Biochemist: The target is a DUF7504 family protein from Methanofollis, possibly just one domain of it: MSVLGITPGSPRIVLLLSAAHSARESNLSVVREVMAEGIGVVVVTANQPAHPLAGYYRKNGINTTGIRFIDMVTKYAGGDAPPDMPESVFLSRPDDLTGLSIAITEILKDPVDQNTCVLVDSINAMLIYLSSADILKFIHYLASKLKILGISGVFIVVESGIDPSLLSRLTAITDSVIDTATTKGTETRQA
The starting design is a 65-residue minibinder: RRSFEFYLRAFRELRRQYRSGELTKSEVRKILRDMLKSGDKDEREFADILLFFFDNFSDASFFRR

Computed backbone of the complex, before any changes:
């Protein structure tokens, strides 16, 4: 059963509400579900460095050959682009929305798989360096672009870490809102 | 076809020229508008991206001032 409702030929723009304690699991769950549908993933990571995130995916049984990363944090933290990730993009600063948009656009011209989903992890991480107004303008721009291209997008938000008025505005510009707290409640009942 | 590294490098160079005073904001806009007339679809798309950010975001987001 698909929680996101993302399948080949049925692209969607999804706002994924995550609990703070499960944000890492939310990222993994998206990648797992989307790739199970035969859809490649472009992971925009502002929350954690791409190299250890790729390791986390592999440790959890994800084949990372279908994943390309756009990393916003490694270089800003003083790291170098790892030589074993030549098909991923490492931006110099976490607030470089122009560079991010260029990278997304160019990757989508030469996708690994026929169908692609863009995952942004996370809007909260971007708020560290960017204003709410800039983030709203960027997310609206990106969501509109993805819709025109027929490409799915998933935007992770930790609900407790975001202003309710910003969350309301983000909801208005996405196709659906999926609350993982309901999914997590279901999972704990099964334990 | 040109790579994303080429276009990222082109963006960084344009930004450098602005920061150094080699180009004004008006000159940056003119360069990008001229690129929108290019016969090359990839060049037009690159210019469209940059103009969106140039016109809709603060200098800090585009030029890092």
């Amino acid at each position: 059963m698909s929680v996101l409702g993302i399948t080949p030929g049925s692209p969607r723009i999804v706002l994924l509400l995550s609990a703070a304690h499960s944000a890492r699991e939310s990222n993994l769950s998206v990648v797992r579900e989307v790739m199970a549908e035969g859809i490649g993933v472009v992971v925009v990571t502002a929350n954690q460095p791409a190299h250890p995130l790729a390791g986390y995916y592999r440790k959890n049984g994800i084949n990372t050959t279908g994943i390309r990363f756009i990393d916003m944090v490694t270089k800003y933290a003083g790291g170098d682009a790892p030589p074993d990730m030549p098909e991923s993009v490492f931006l110099s600063r976490p607030d470089d929305l122009t560079g991010l948009s260029i990278a997304i656009t160019e990757i989508l011209k030469d996708p690994v798989d026929q169908n692609t989903c863009v995952l942004v992890d996370s809007i909260n991480a971007m708020l560290i360096y960017l204003s709410s107004a800039d983030i709203l303008k960027f997310i609206h721009y990106l969501a509109s672009k993805l819709k025109i291209l027929g490409i799915s997008g998933v935007f992770i938000v930790v609900e407790s870490g975001i202003d309710p008025s910003l969350l309301s505005r983000l909801t208005a510009i996405t196709d659906s809102v999926i609350d993982t707290a309901t999914t997590k409640g279901t999972e704990t009942r099964q334990a | 076809r040109r790579s994303f590294e080429f276009y990222l490098r082109a963006f960084r160079e344009l930004r450098r020229q602005y920061r150094s005073g080699e180009l004004t904001k008006s000159e940056v806009r003119k360069i990008l508008r001229d690129m929108l007339k290019s016969g090359d679809k990839d060049e037009r798309e690159f210019a469209d991206i940059l103009l969106f950010f140039f016109d809709n975001f603060s200098d800090a987001s585009f030029f890092r001032r």
Where does it sit?

Structural biologist: Mainly its first and third helices lie against the target helix bearing Leu97, Thr98, Ile102, Glu106 and Lys109, and reach a second bearing Asp134, Lys137, Phe138 and Tyr141. Every structure and binding effect here is a computed prediction, not a measurement.

Biochemist: The binder's Phe53, in helix 3, packs against the target's Leu97, Thr98, Ser101, Phe138 and Tyr141. Does F53M weaken binding?

Structural biologist: No, predicted binding looks unaffected. Methionine loses Ser101 but keeps the rest, apparently enough in this design. Phe53 stays.

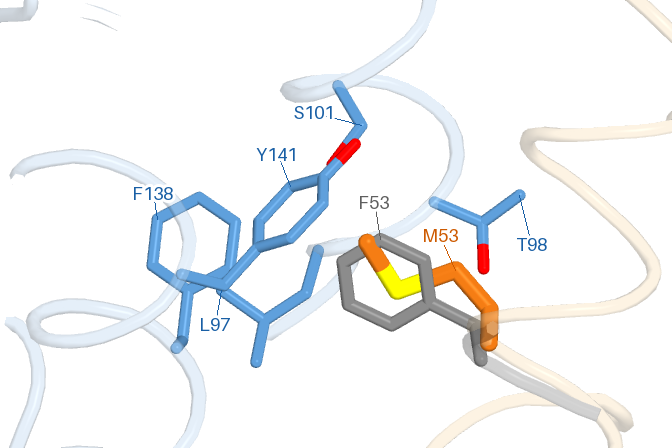
F53M beside the target's Leu97, Phe138 and Tyr141, with the old side chain gray, the new one orange and target residues blue. Here and below, any dashes link polar atoms that lie close in one sampled model; the text follows the consensus of the predictions, so the two can differ.

Biochemist: Nearby, Leu50 touches the target's Thr98 and Ile102. With L50Y, does the binder hold on differently?

Structural biologist: Yes, it is predicted to lose hold, with no reliable placement on the target. Tyrosine may be too bulky there.

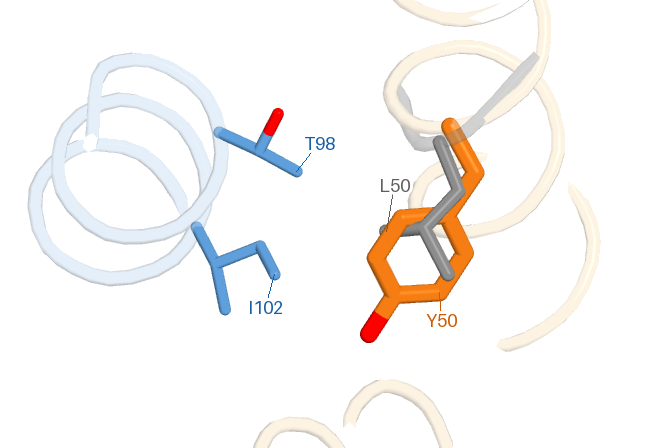
L50Y with the target's Thr98 and Ile102.

Biochemist: The binder's loop residue Phe57 rests on the target's Leu97, Asp134, Lys137 and Phe138. How would you describe the impact of F57D?

Structural biologist: Negative, most likely. Aspartate makes no lasting contact, probably because it is short and shares the charge of the target's Asp134.

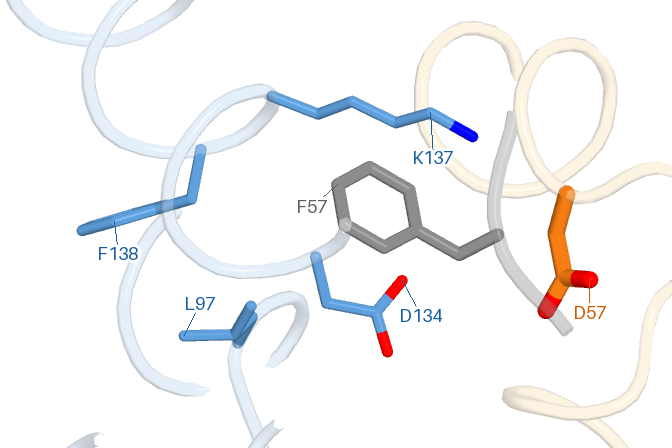
F57D with the target's Leu97, Asp134, Lys137 and Phe138.

Biochemist: In binder helix 3, Phe46 leans on the target's Ile102. Does F46N outperform the running best?

Structural biologist: No, it underperforms in the prediction, and its docking is uncertain. Small, polar asparagine presumably covers isoleucine poorly.

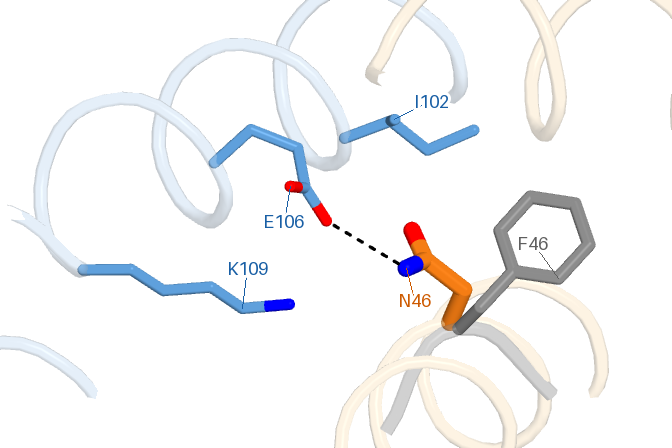
F46N with the target's Ile102, Glu106 and Lys109.

Biochemist: Ser61, in binder helix 4, hydrogen-bonds to the target's Asp134. Would S61Q hurt binding?

Structural biologist: No, it should help a great deal. Glutamine bonds to the backbone of the target's Asp95 instead, while the binder's Phe62 leaves the target's Thr98. The longer reach probably offers a better anchor. This becomes the running best.

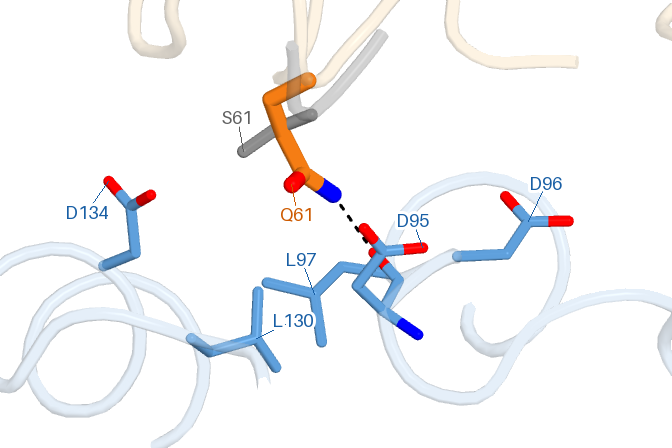
S61Q with the target's Asp95, Leu97 and Asp134.

Biochemist: The binder's Phe57 now touches the target's Leu97, Asp134 and Lys137. Does F57Y weaken binding?

Structural biologist: Yes, sharply, according to the prediction. Tyrosine keeps those contacts and adds hydrogen bonds to the target backbone at Asp134 and Phe138, so the contacts don't explain it. Given the aspartate result, this spot may favor a wholly nonpolar side chain.

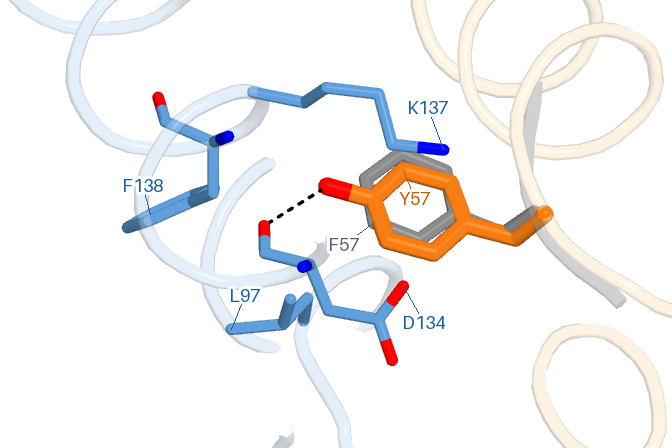
F57Y with the target's Leu97, Asp134, Lys137 and Phe138.

Biochemist: Phe53 still has its original target partners. If we swap in F53M alongside Gln61, does the hold change?

Structural biologist: Yes, the predicted hold is far weaker. Methionine again misses the target's Ser101. That loss was tolerated earlier, so perhaps the improved design depends more on the ring's fit.

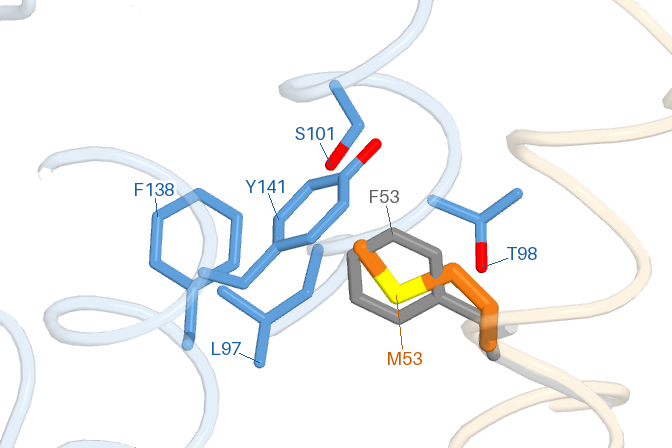
F53M with the target's Leu97, Ser101, Phe138 and Tyr141.

Biochemist: Phe4, in binder helix 1, lies on the target's Val89 and Glu106. What is the impact of F4Y?

Structural biologist: Negligible, most likely. The ring keeps both partners, and the hydroxyl seems to add nothing. Phe4 stays.

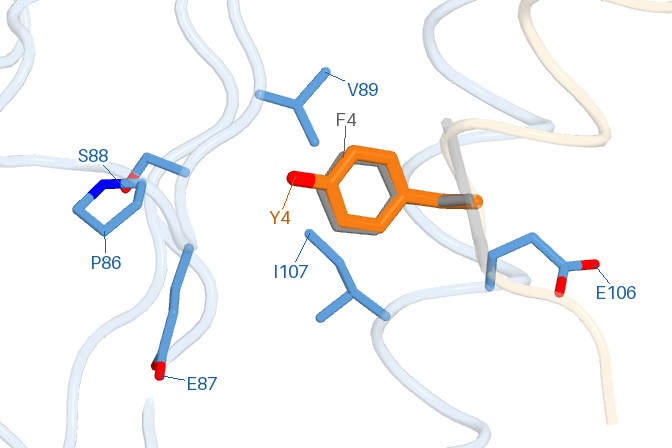
F4Y with the target's Val89 and Glu106.

Biochemist: Arg2, in the binder's opening loop, only grazes the target's Glu106. Does R2W outperform the running best?

Structural biologist: No, it is predicted to fall far short. Tryptophan also just brushes Glu106, so the contacts say little. Losing a positive charge near an acidic surface may matter.

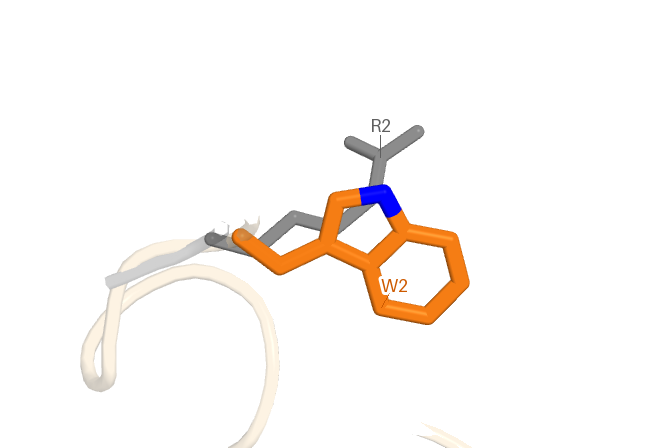
R2W, with no target residue close enough to draw.

Biochemist: Phe52, in binder helix 3, packs against the target's Tyr141. Would F52Y hurt?

Structural biologist: Yes, it is predicted to hurt badly. The Tyr141 contact survives, leaving the cause unclear, though burying a hydroxyl can be costly.

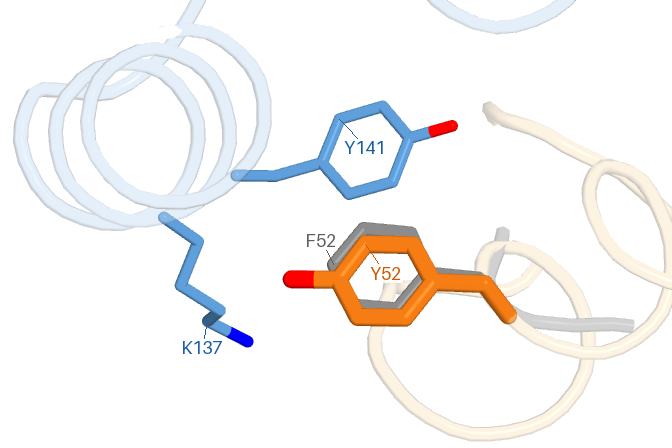
F52Y with the target's Lys137 and Tyr141.

Biochemist: Val28, in binder helix 2, has no persistent target contact. Does V28I weaken binding?

Structural biologist: No, it strengthens predicted binding and joins S61Q in the running best. Isoleucine makes no steady contact either, but the binder's Arg2 and Phe4 now touch the target's Glu87, and its Ser3 hydrogen-bonds to the target's Glu106. The extra carbon may adjust the binder's own packing and settle helix 1.

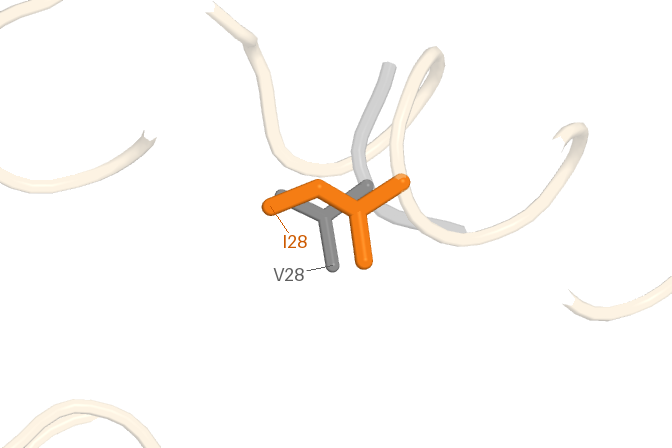
V28I, with no target residue close enough to draw.

Biochemist: So Phe4 now touches the target's Glu87, Val89 and Glu106. Does F4Y change the hold at this step?

Structural biologist: Yes, the modelled hold weakens. Tyrosine hydrogen-bonds to the backbone of the target's Pro86, but neither it nor the binder's Arg2 packs on Glu87. The hydroxyl may disturb contacts that were absent when this mutation was neutral.

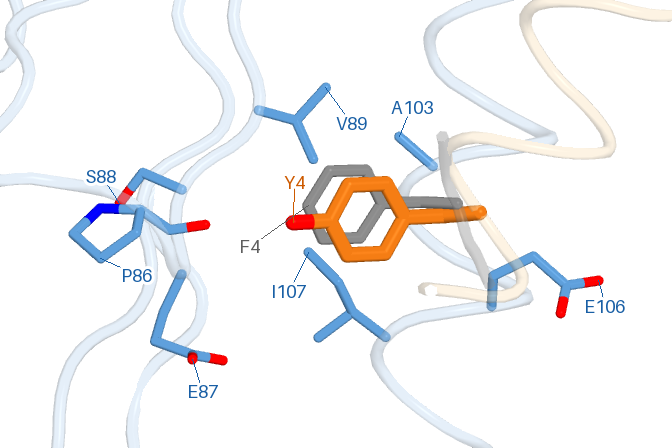
F4Y with the target's Pro86, Glu87, Val89 and Glu106.

Biochemist: Glu45, in binder helix 3, touches the target's Thr105, salt-bridges to Lys109 and sits near the like-charged Glu106. What is the impact of E45D?

Structural biologist: Probably negligible. Aspartate keeps the bridge and clears Glu106 but gives up Thr105, and the binder's Arg1 loses a salt bridge to the target's Asp110. These changes may cancel. Glu45 stays.

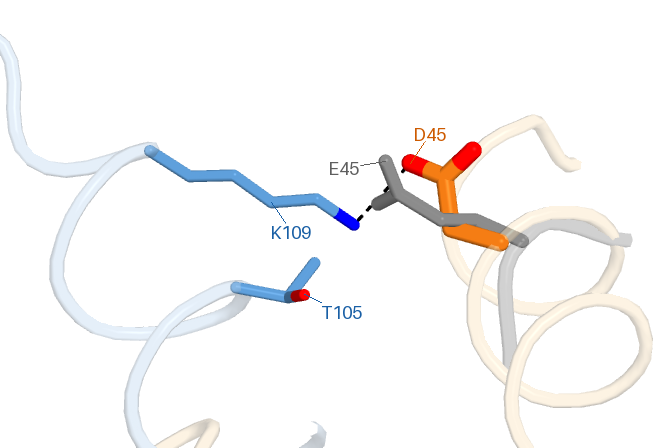
E45D with the target's Thr105 and Lys109.

Biochemist: Ser58, in the loop after binder helix 3, has no regular target contact. Does S58P outperform the running best?

Structural biologist: No, its predicted binding is much worse. Proline skims the target's Asp134 and Lys137, while the binder's Arg1, Arg2 and Ser3 lose contacts. A stiffer loop may shift the whole binder.

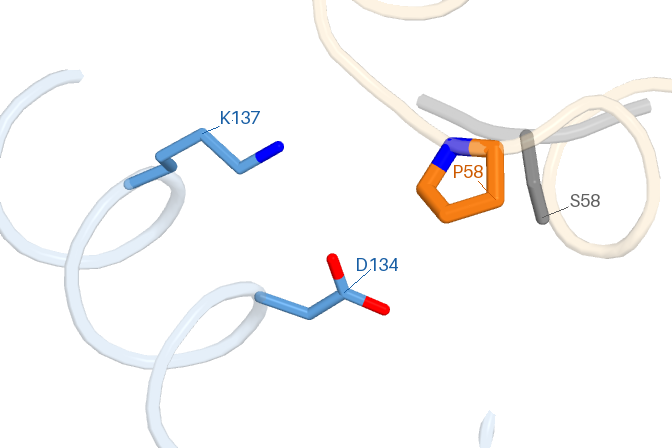
S58P with the target's Asp134 and Lys137.

Biochemist: With Ile28 and Gln61 present, Phe53 still spans the target's Leu97, Thr98, Ser101, Phe138 and Tyr141. Would F53M hurt here?

Structural biologist: Yes, it is expected to hurt severely. The Ser101 contact goes again, as do contacts from the binder's first three residues. A flexible chain may seat this design less precisely than a ring.

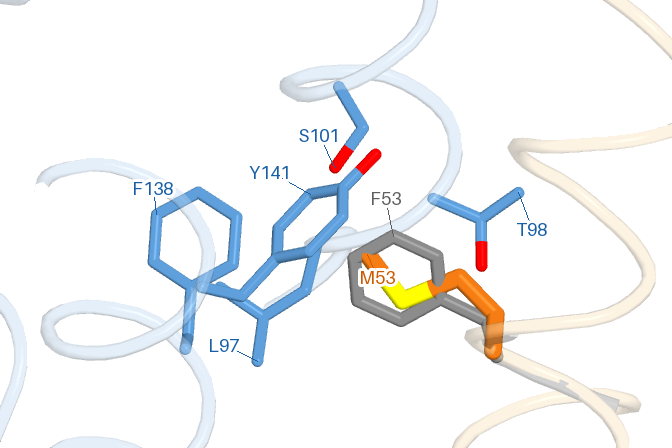
F53M with the target's Leu97, Ser101, Phe138 and Tyr141.

Biochemist: Does F53L, at that same site, weaken binding?

Structural biologist: Yes, greatly in the prediction, and no dependable binding position emerges. Leucine is hydrophobic but perhaps too short to span both target helices.

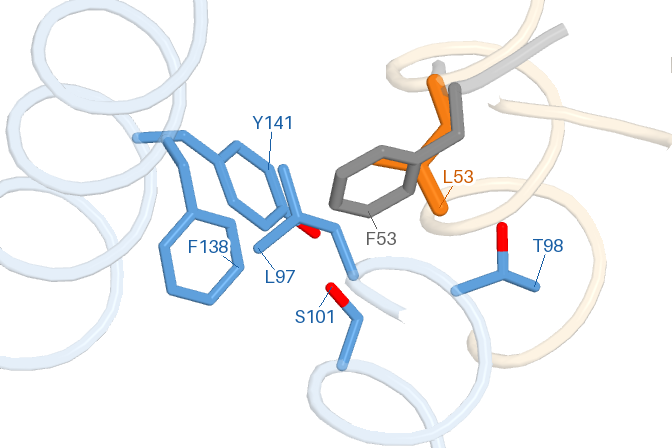
F53L with the target's Leu97, Ser101, Phe138 and Tyr141.

Biochemist: Tyr7, in binder helix 1, lies against the target's Glu106. Does Y7M alter the hold?

Structural biologist: Yes, the computed hold loosens. Methionine still touches Glu106, but the binder's Arg1 loses its bridge to the target's Asp110. E45D lost that harmlessly, so the ring's broader surface may matter more.

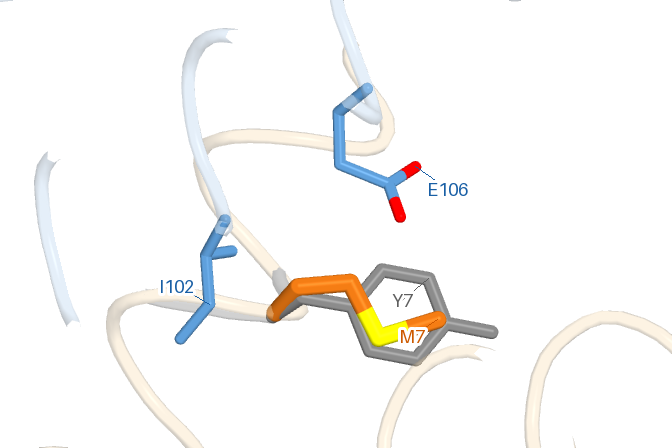
Y7M with the target's Ile102 and Glu106.

Biochemist: What is the impact of F53K, replacing the ring among the target's Leu97, Phe138 and Tyr141?

Structural biologist: Strongly negative, most likely, with no convincing docked arrangement. Burying a charge in that largely nonpolar patch is presumably expensive.

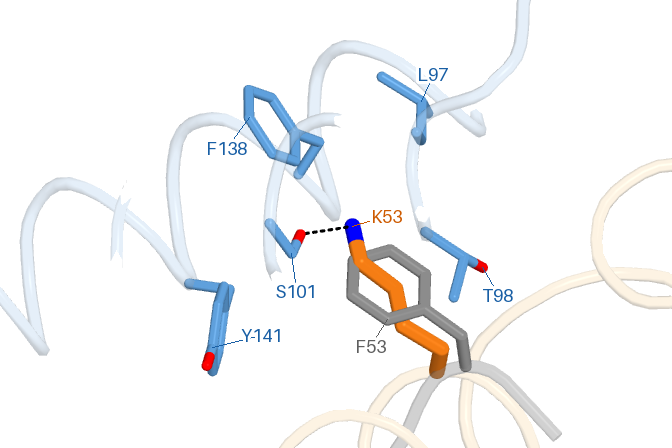
F53K with the target's Leu97, Ser101, Phe138 and Tyr141.

Biochemist: Which design is best overall?

Structural biologist: V28I/S61Q, predicted to bind far better than the start, with a confidently modelled interface: RRSFEFYLRAFRELRRQYRSGELTKSEIRKILRDMLKSGDKDEREFADILLFFFDNFSDAQFFRR

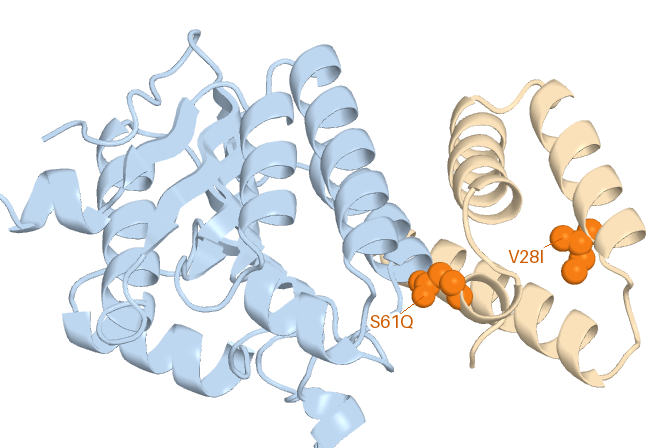
The final complex, with the target pale blue, the binder pale orange and the V28I/S61Q side chains as orange spheres.

Biochemist: What does this target want from a binder?

Structural biologist: The predictions favor a hydrophobic center: binder Phe53 between the two target helices, Phe46 and Leu50 on the target's Ile102, Phe52 on its Tyr141, and Phe57 by its Leu97. Leu8, Phe11 and Ile49 of the binder also cover Ile102, though they were never varied.

Around that, they favor binder rings at Phe4 and Tyr7, Gln61 reaching the backbone of the target's Asp95, and Ile28 supporting from within. Charges are largely complementary in the model: the binder's Asp42 and Glu45 meet the target's Lys109, with aspartate equally acceptable at 45, and its Arg1, Arg15 and Arg64 meet Asp110, Asp96 and Asp95, respectively.

They disfavor polar or charged replacements in the center, even a tyrosine hydroxyl, along with proline at binder position 58 and tryptophan at 2. They also argue against trusting a mutation that was neutral in an earlier design, as F53M and F4Y show.